# Designing a nanobody against a bacterial glutaredoxin

The target is a glutaredoxin from Gammaproteobacteria.

Target sequence: MSDKVKITMYASEYCSYCMAARMLLKKKGVDYDEVLVTDDPALREEMERRSNRTSVPQIFIADQAIGGFDELYELEESGELDRILNQQQDITSN

Starting nanobody, numbered sequentially along the chain: QVQLQESGGGLVQAGGSLRLSCAASGNTDGILLTGWYRQAPGKEREFVASIFSSGGTLYADSVKGRFTISRDNAKNTVYLQMNSLKPEDTAVYYCAVLTADTGGGGGIYQYWGQGTQVTVSS

A model of the two together, with the target as the first chain:
Amino acid sequence: MSDKVKITMYASEYCSYCMAARMLLKKKGVDYDEVLVTDDPALREEMERRSNRTSVPQIFIADQAIGGFDELYELEESGELDRILNQQQDITSN
Amino acid sequence: QVQLQESGGGLVQAGGSLRLSCAASGNTDGILLTGWYRQAPGKEREFVASIFSSGGTLYADSVKGRFTISRDNAKNTVYLQMNSLKPEDTAVYYCAVLTADTGGGGGIYQYWGQGTQVTVSS
């Protein structure tokens, strides 16, 4: 088992929901890999194939689809995002 | 350690319905979300639907309005009701969970089922 959870966000450079998602994830102090689909049809196709959705952002934890900013924000409001992300931060917080 | 058992797949004519089940066993207290994914021959695995422990749901654009994900907590089972099935829904359907360790070890883990075949004939 890995101690690190891979978080991936497909995003575009100038999308306002992507900016909001970046701010939320950075505020929570988590590492994530950003895949910029701006002017990259192959990466946009990858996002659409993997998520089966066409909008940005699309967020994955490991291989599990989380959704976009609205879903991420609802997770933050409910406290579920903290449950998901606490495991990434346990070692670094100590 | 979570074990997943899918059931409910089969052959159905276009326009028909099937209900898939994903029964979870083992250390199920830490499940954060359960999702359904599918893989058709020659294609990459793609997201279908998920349900969070909070009750929130997420659907792929191609299935929204036709598929419904639900959960029976007493049975530790997640269902995917698939209505108005089309030949393009033909795939192996996998359930998967994302868990947080509720014991002393920590960590986030994912577990996958073995898959169940859905075949929609025209």
């Amino acid at each position: 088992m890995s101690d690190k959870v891979k978080i991936t966000m497909y995003a575009s450079e100038y999308c306002s929901y992507c900016m909001a998602a970046r701010m939320l994830l950075k505020k929570k102090g988590v590492d994530y890999d950003e895949v910029l689909v701006t002017d990259d049809p192959a990466l946009r196709e990858e996002m659409e194939r993997r998520s089966n959705r066409t909008s940005v952002p699309q967020i994955f934890i490991a291989d599990q689809a989380i959704g976009g900013f609205d879903e991420l924000y609802e997770l933050e409001e409910s406290g579920e995002l903290d449950r998901i992300l606490n495991q990434q931060q346990d070692i670094t917080s100590n | 350690q979570v074990q997943l058992q899918e059931s409910g797949g089969g052959l159905v004519q276009a326009g028909g319905s099937l209900r898939l089940s994903c029964a979870a066993s083992g250390n199920t207290d830490g499940i954060l979300l359960t999702g359904w994914y599918r893989q058709a021959p020659g294609k990459e695995r793609e997201f279908v639907a998920s349900i969070f422990s909070s009750g929130g749901t997420l659907y792929a654009d191609s299935v929204k309005g036709r598929f419904t994900i639900s959960r029976d907590n007493a049975k530790n089972t997640v269902y995917l009701q698939m209505n108005s099935l089309k030949p393009e829904d033909t795939a192996v359907y996998y359930c998967a969970v994302l868990t947080a360790d509720t014991g002393g070890g920590g960590g986030i883990y994912q577990y996958w089922g073995q898959g169940t075949q859905v075949t929609v004939s025209s």

Nothing here was measured; every structure and effect on binding comes from computational prediction.

## The CDR2 and CDR3 loops

Step 1 makes three substitutions in the binder: G56L in CDR2, and V97A and A100G in CDR3. Gly56 has no lasting contact, Val97 grazes target Gln64, and Ala100 grazes target Arg83 and Gln87. When these enter the starting design, predicted binding declines sharply. No reliable complex emerges, and such faint original contacts do not explain why. The starting sequence remains the working design.

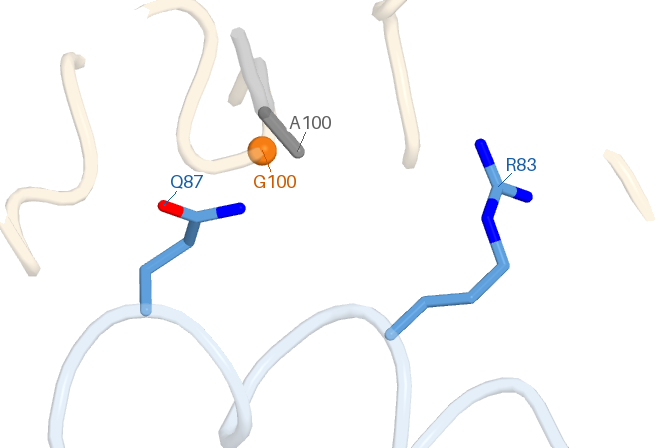
A100G near target Arg83 and Gln87, with the old side chain gray, the new one orange and target residues blue. Dashes in these pictures mark polar contacts in a single prediction; the text follows the consensus of the predictions, so the two can differ.

Step 2 combines G56L with G105S and G107V in CDR3. Of the three glycines, only Gly107 engages the target, through a backbone hydrogen bond to Gln87. The set leaves predicted binding about where it was and is not kept. Leu56 now rests against target Glu71 and Glu74, Ser105 stays free, and Val107 loses the hydrogen bond. Gains and losses may cancel.

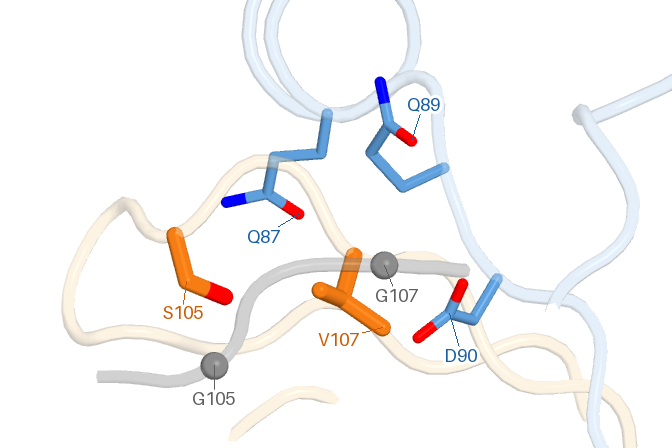
G107V and G105S with target Gln87, Gln89 and Asp90.

Step 3 tries S50D and S54P in CDR2 and A96G in CDR3. Ser50 skims target Ala65, Ser54 lies against target Glu80, and Ala96 skims target Gln64. Should the binder carry these, its affinity is expected to fall steeply. The model cannot place it reliably. Burying a charge near the target's strand could be costly, as could forcing proline into the loop.

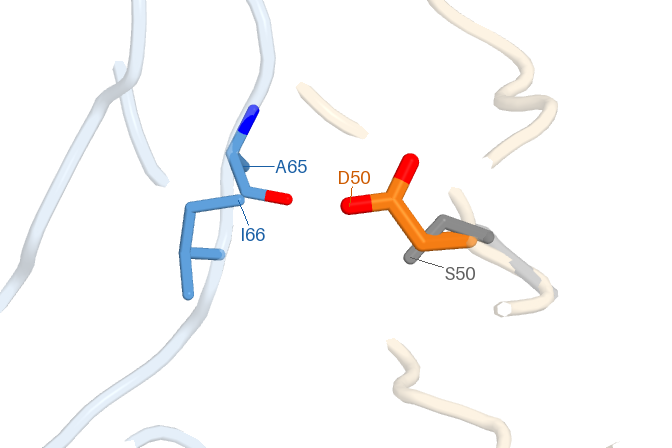
S50D beside target Ala65 and Ile66.

## Facing the target's strands

Step 4 brings Y59D in CDR2, with L98I and Y109R in CDR3. The Tyr59 backbone bonds to target Arg53, Leu98 sits against target Ile61 and Gln64, and Tyr109 has no regular partner. With these introduced, predicted binding holds roughly steady, and the working design stands. Asp59 keeps the bond, which needs no particular side chain, and Arg109 only brushes target Met1. Ile98 retains both of leucine's partners, probably because it is similarly sized and hydrophobic.

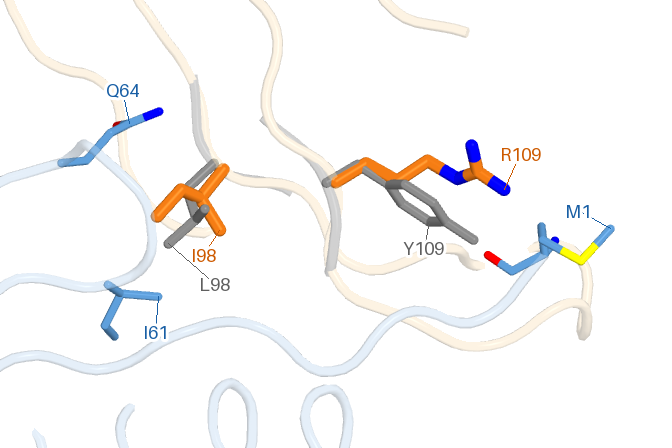
L98I and Y109R with target Met1, Ile61 and Gln64.

Step 5 joins L32I in CDR1 to S53G in CDR2 and L98F. Leu32 leans on target Arg83 and Ile84, Ser53 hydrogen-bonds to target Glu80 and Arg83, and Leu98 covers target Ile61 and Gln64. Together they shift predicted binding very unfavorably, leaving no dependable complex. A phenyl ring may crowd the strand, although all three substitutions disturb existing contacts.

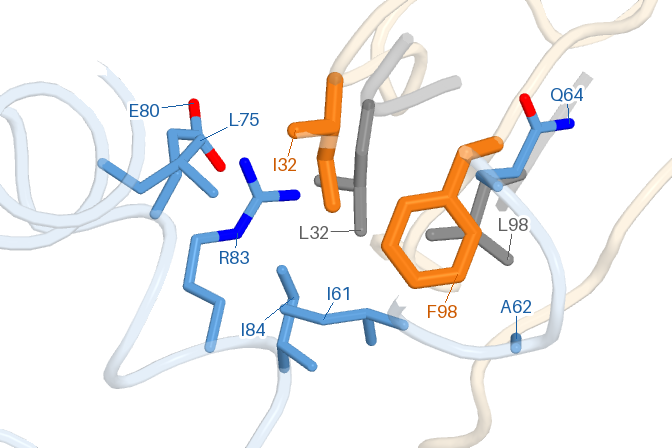
L98F and L32I near target Ile61, Gln64, Arg83 and Ile84.

Step 6 introduces S54E, along with D101N and Q110D in CDR3. Ser54 adjoins target Glu80, Asp101 grazes target Gln87, and Gln110 hydrogen-bonds to target Asp63 and Gln64. Should the binder take these, its computed affinity will drop sharply. Its placement becomes uncertain. Repulsion is a plausible cause, since Glu54 and Asp110 would each face an acidic target residue.

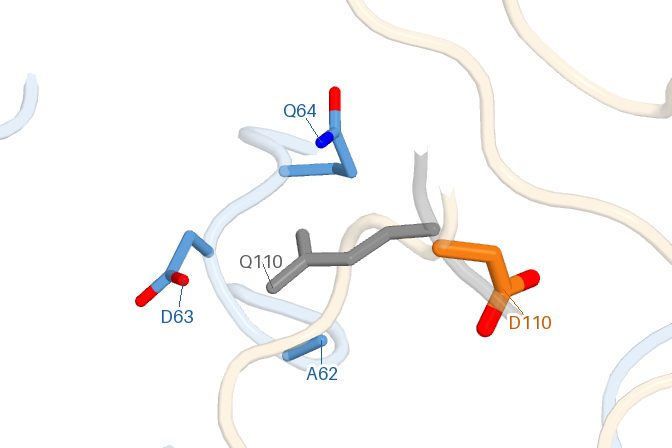
Q110D beside target Ala62, Asp63 and Gln64.

## CDR2 and the neighboring CDR3 contacts

Step 7 applies S53A, G56L and L58P. Ser53 bonds to target Glu80 and Arg83, Gly56 is free, and Leu58 spans target Ala65, Ile66, Gly67 and Glu71. When these are introduced, predicted binding improves, and the variant becomes the working design.

Ala53 gives up serine's hydrogen bonds and Pro58 retains only target Glu71, but Leu56 now covers target Glu71, Glu74 and Leu75. Leucine can bury itself against another leucine and the carbon stems of glutamates, while proline may stiffen the loop. G56L brought no gain in its earlier combinations, so the credit belongs to the set.

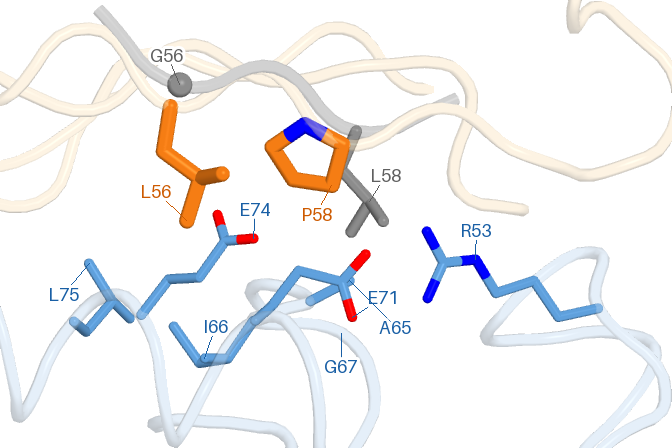
L58P and G56L with target Ile66, Glu71, Glu74 and Leu75.

Step 8 tests L33Y in CDR1, Y59H and L98F. Leu33 lightly meets target Gln64 and Ile66, Tyr59 holds its backbone bond to target Arg53, and Leu98 rests on target Ile61 and Gln64. Placed in the working design, they weaken predicted binding greatly, and no credible arrangement is found. Two new rings directed at Gln64 may be more than the space allows.

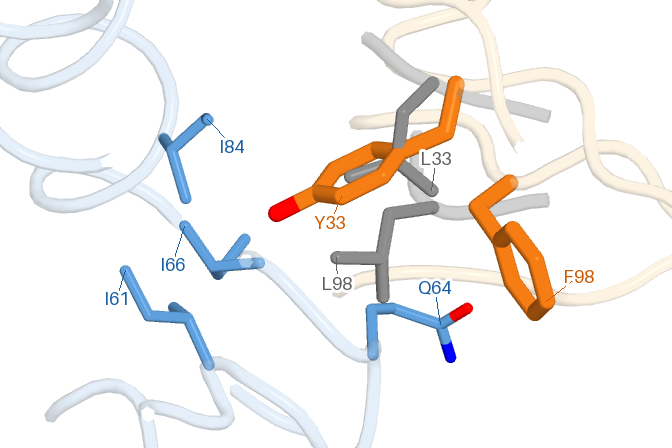
L98F and L33Y near target Ile61, Gln64 and Ile66.

Step 9 makes S54G, P58K and L98Y. Ser54 now skims target Leu75, Ser78 and Glu80, Pro58 meets target Glu71, and Leu98 keeps its strand contacts. Should the binder carry this trio, its affinity is predicted to fall a long way. The complex is no longer well defined. Aromatic bulk at 98 is again a suspect, as is a more flexible CDR2.

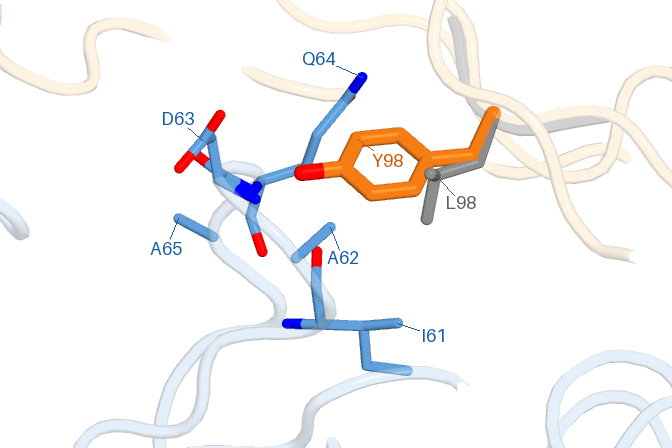
L98Y beside target Ile61, Gln64 and Ala65.

Step 10 combines A53G, S54T and L98N. Ala53 and Ser54 sit loosely near target Glu80, while Leu98 contacts target Ile61 and Gln64. When the three go in, modelled binding declines steeply, with no trustworthy complex. Polar asparagine would be a poor cover for Ile61, though the CDR2 substitutions may contribute.

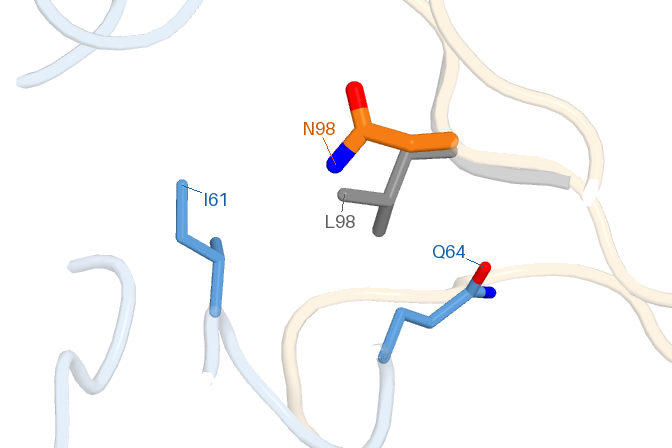
L98N with target Ile61 and Gln64.

## Around CDR3 and the target's chain ends

Step 11 revisits V97A and A100G, adding G107R. In the working design, the Val97 backbone bonds to target Gln64, Ala100 lies against target Gln87, and the Gly107 backbone bonds to that same glutamine. The set shifts predicted binding favorably and is carried forward.

Ala97 keeps its bond, Gly100 loosens its contact, and the Asp101 backbone takes up a bond to target Gln87. Arg107 reaches the backbone of target Met1 and Asp3, where a long, positive hydrogen-bond donor is chemically well suited. V97A and A100G also appeared in step 1, so their effect seems to depend on the surrounding sequence.

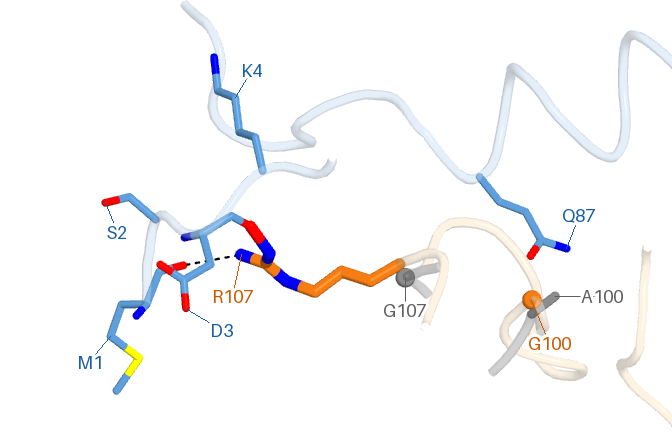
G107R and A100G with target Met1, Asp3 and Gln87.

Step 12 makes D101E alone, at the residue whose backbone now bonds to target Gln87. Should the binder carry it, its predicted affinity will hold about steady, so Asp101 stays. Glu101 preserves both the bond and the charge, suggesting that a little extra length hardly matters.

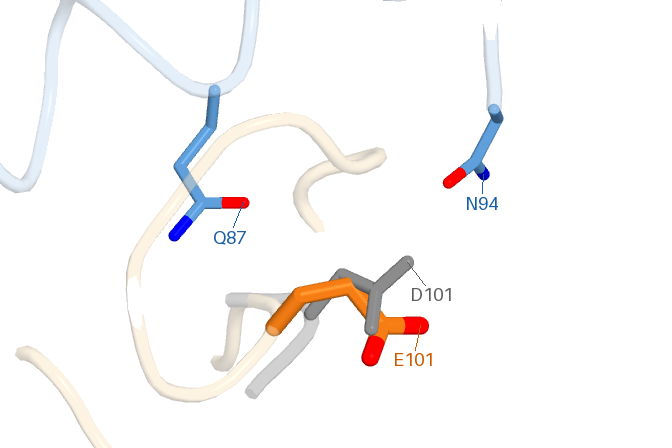
D101E with target Gln87 and Asn94.

Step 13 tries P58N, A97V and G105S. Pro58 touches target Glu71, the Ala97 backbone bonds to target Gln64, and Gly105 grazes target Ile91. When these are introduced, predicted binding declines sharply and the binder has no settled position. Val97 and Ser105 were both accommodated earlier, which points tentatively to the loss of proline's rigidity.

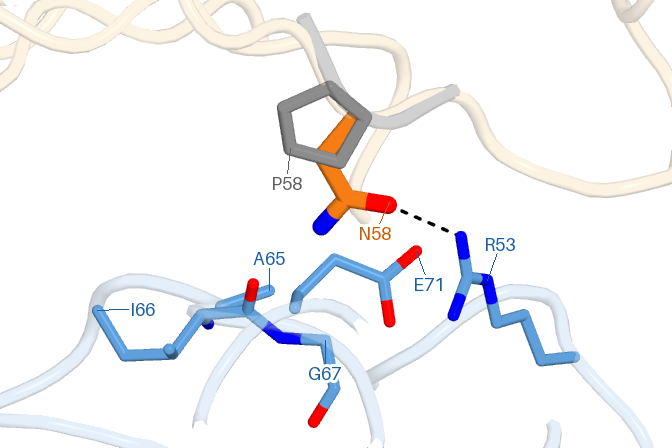
P58N near target Arg53, Ile66 and Glu71.

Step 14 brings L32F, L98S and I108L. Leu32 and Ile108 both lean on target Ile84, Ile108 also meets target Gln87 and Gln88, and Leu98 covers target Ile61 and Gln64. The combination moves predicted binding far in the unfavorable direction, without a convincing complex. Serine may leave Ile61 uncovered, while the other substitutions reshape the hydrophobic fit around Ile84.

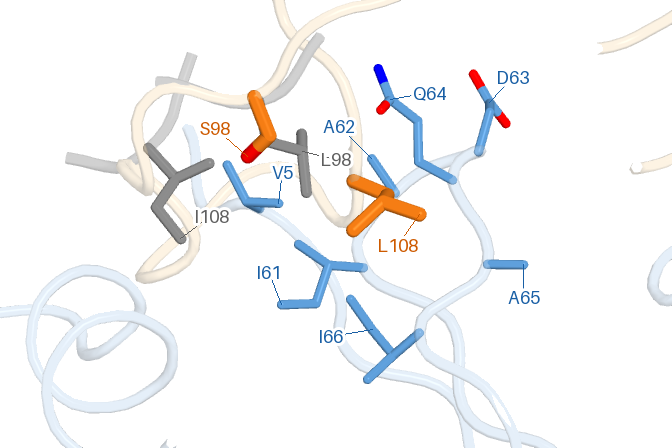
I108L and L98S near target Val5, Ile61 and Gln64.

Step 15 makes only Y109Q, replacing a tyrosine with no persistent target contact. Should the binder carry it, its affinity is expected to rise, and this becomes the working design. Gln109 has no persistent contact either, so the contacts do not explain the gain. An indirect effect on CDR3 shape is possible.

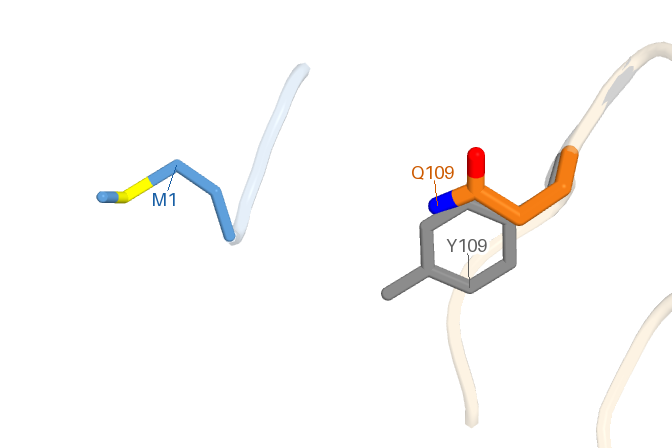
Y109Q with target Met1.

Step 16 makes only D101H, again at the backbone partner of target Gln87. When it is introduced, predicted binding falls steeply, and the model finds no secure placement. Because glutamate was tolerated, this position may need a negative charge or lack room for a ring, even though its bond to the target uses the backbone.

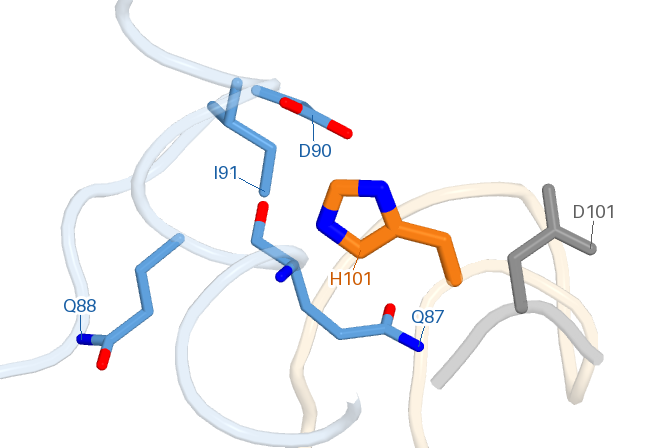
D101H near target Gln87, Gln88, Asp90 and Ile91.

## The hydrophobic face of CDR2

Step 17 combines S50L, F52L and L56H. Ser50 skims target Ala65, Phe52 bridges target Ile66, Leu75 and Ile84, and Leu56 covers target Glu71, Glu74 and Leu75. These shift predicted binding very unfavorably, and no clear complex forms. Shrinking Phe52 and making position 56 polar probably erode the hydrophobic patch, while Leu50 may crowd it.

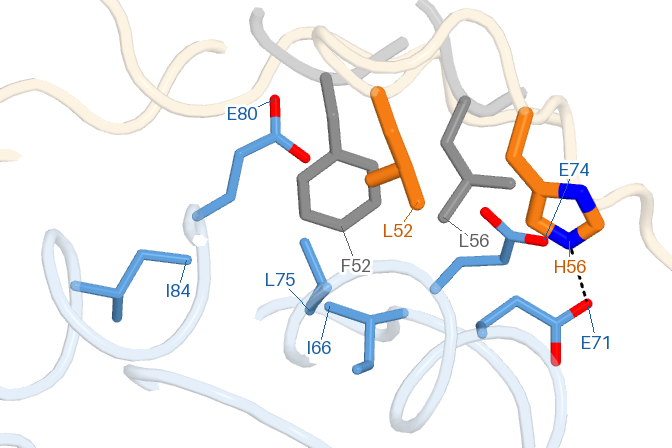
F52L and L56H with target Ile66, Glu71, Leu75 and Ile84.

## What this target asks of a binder

The best design is the one from step 15, carrying S53A, G56L, L58P, V97A, A100G, G107R and Y109Q. It is predicted to bind far better than the start, with a confidently modelled interface.

Final sequence: QVQLQESGGGLVQAGGSLRLSCAASGNTDGILLTGWYRQAPGKEREFVASIFASGLTPYADSVKGRFTISRDNAKNTVYLQMNSLKPEDTAVYYCAALTGDTGGGGRIQQYWGQGTQVTVSS

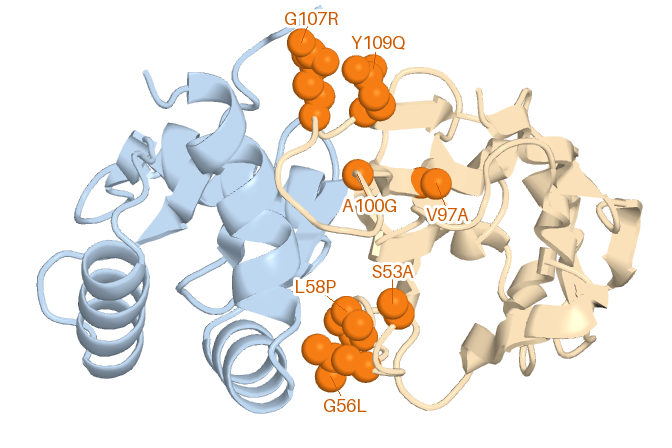
The final complex, with the target pale blue, the binder pale orange and side chains that differ from the start as orange spheres.

The predictions favor a hydrophobic center. Binder Phe52 covers target Ile66, Leu75 and Ile84, with Leu56 extending along the helix beside Pro58. Binder Leu32 and Ile108 flank target Ile84, and position 98 appears to need leucine or isoleucine against target Ile61.

Polar contacts surround this center. Binder Gln110 bonds to target Asp63 and Gln64, and the backbones at 59, 97 and 101 bond to target Arg53, Gln64 and Gln87, respectively. The framework, never varied here, contributes too: Glu44 forms a salt bridge with target Arg49, Tyr37 and Phe47 meet target Ala65, and Glu46, Asp61 and Ser62 bond to target Asn52. Arg107 belongs to a favorable set, but its contacts do not persist in the final model.

The predictions also favor an acidic residue over histidine at 101, and glutamine over tyrosine at 109. They argue against aromatic or small polar residues at 98, new acids facing target Asp63 or Glu80, and replacing Phe52, Leu56 or Pro58. These last cautions are less certain, because they rest on substitutions made in groups.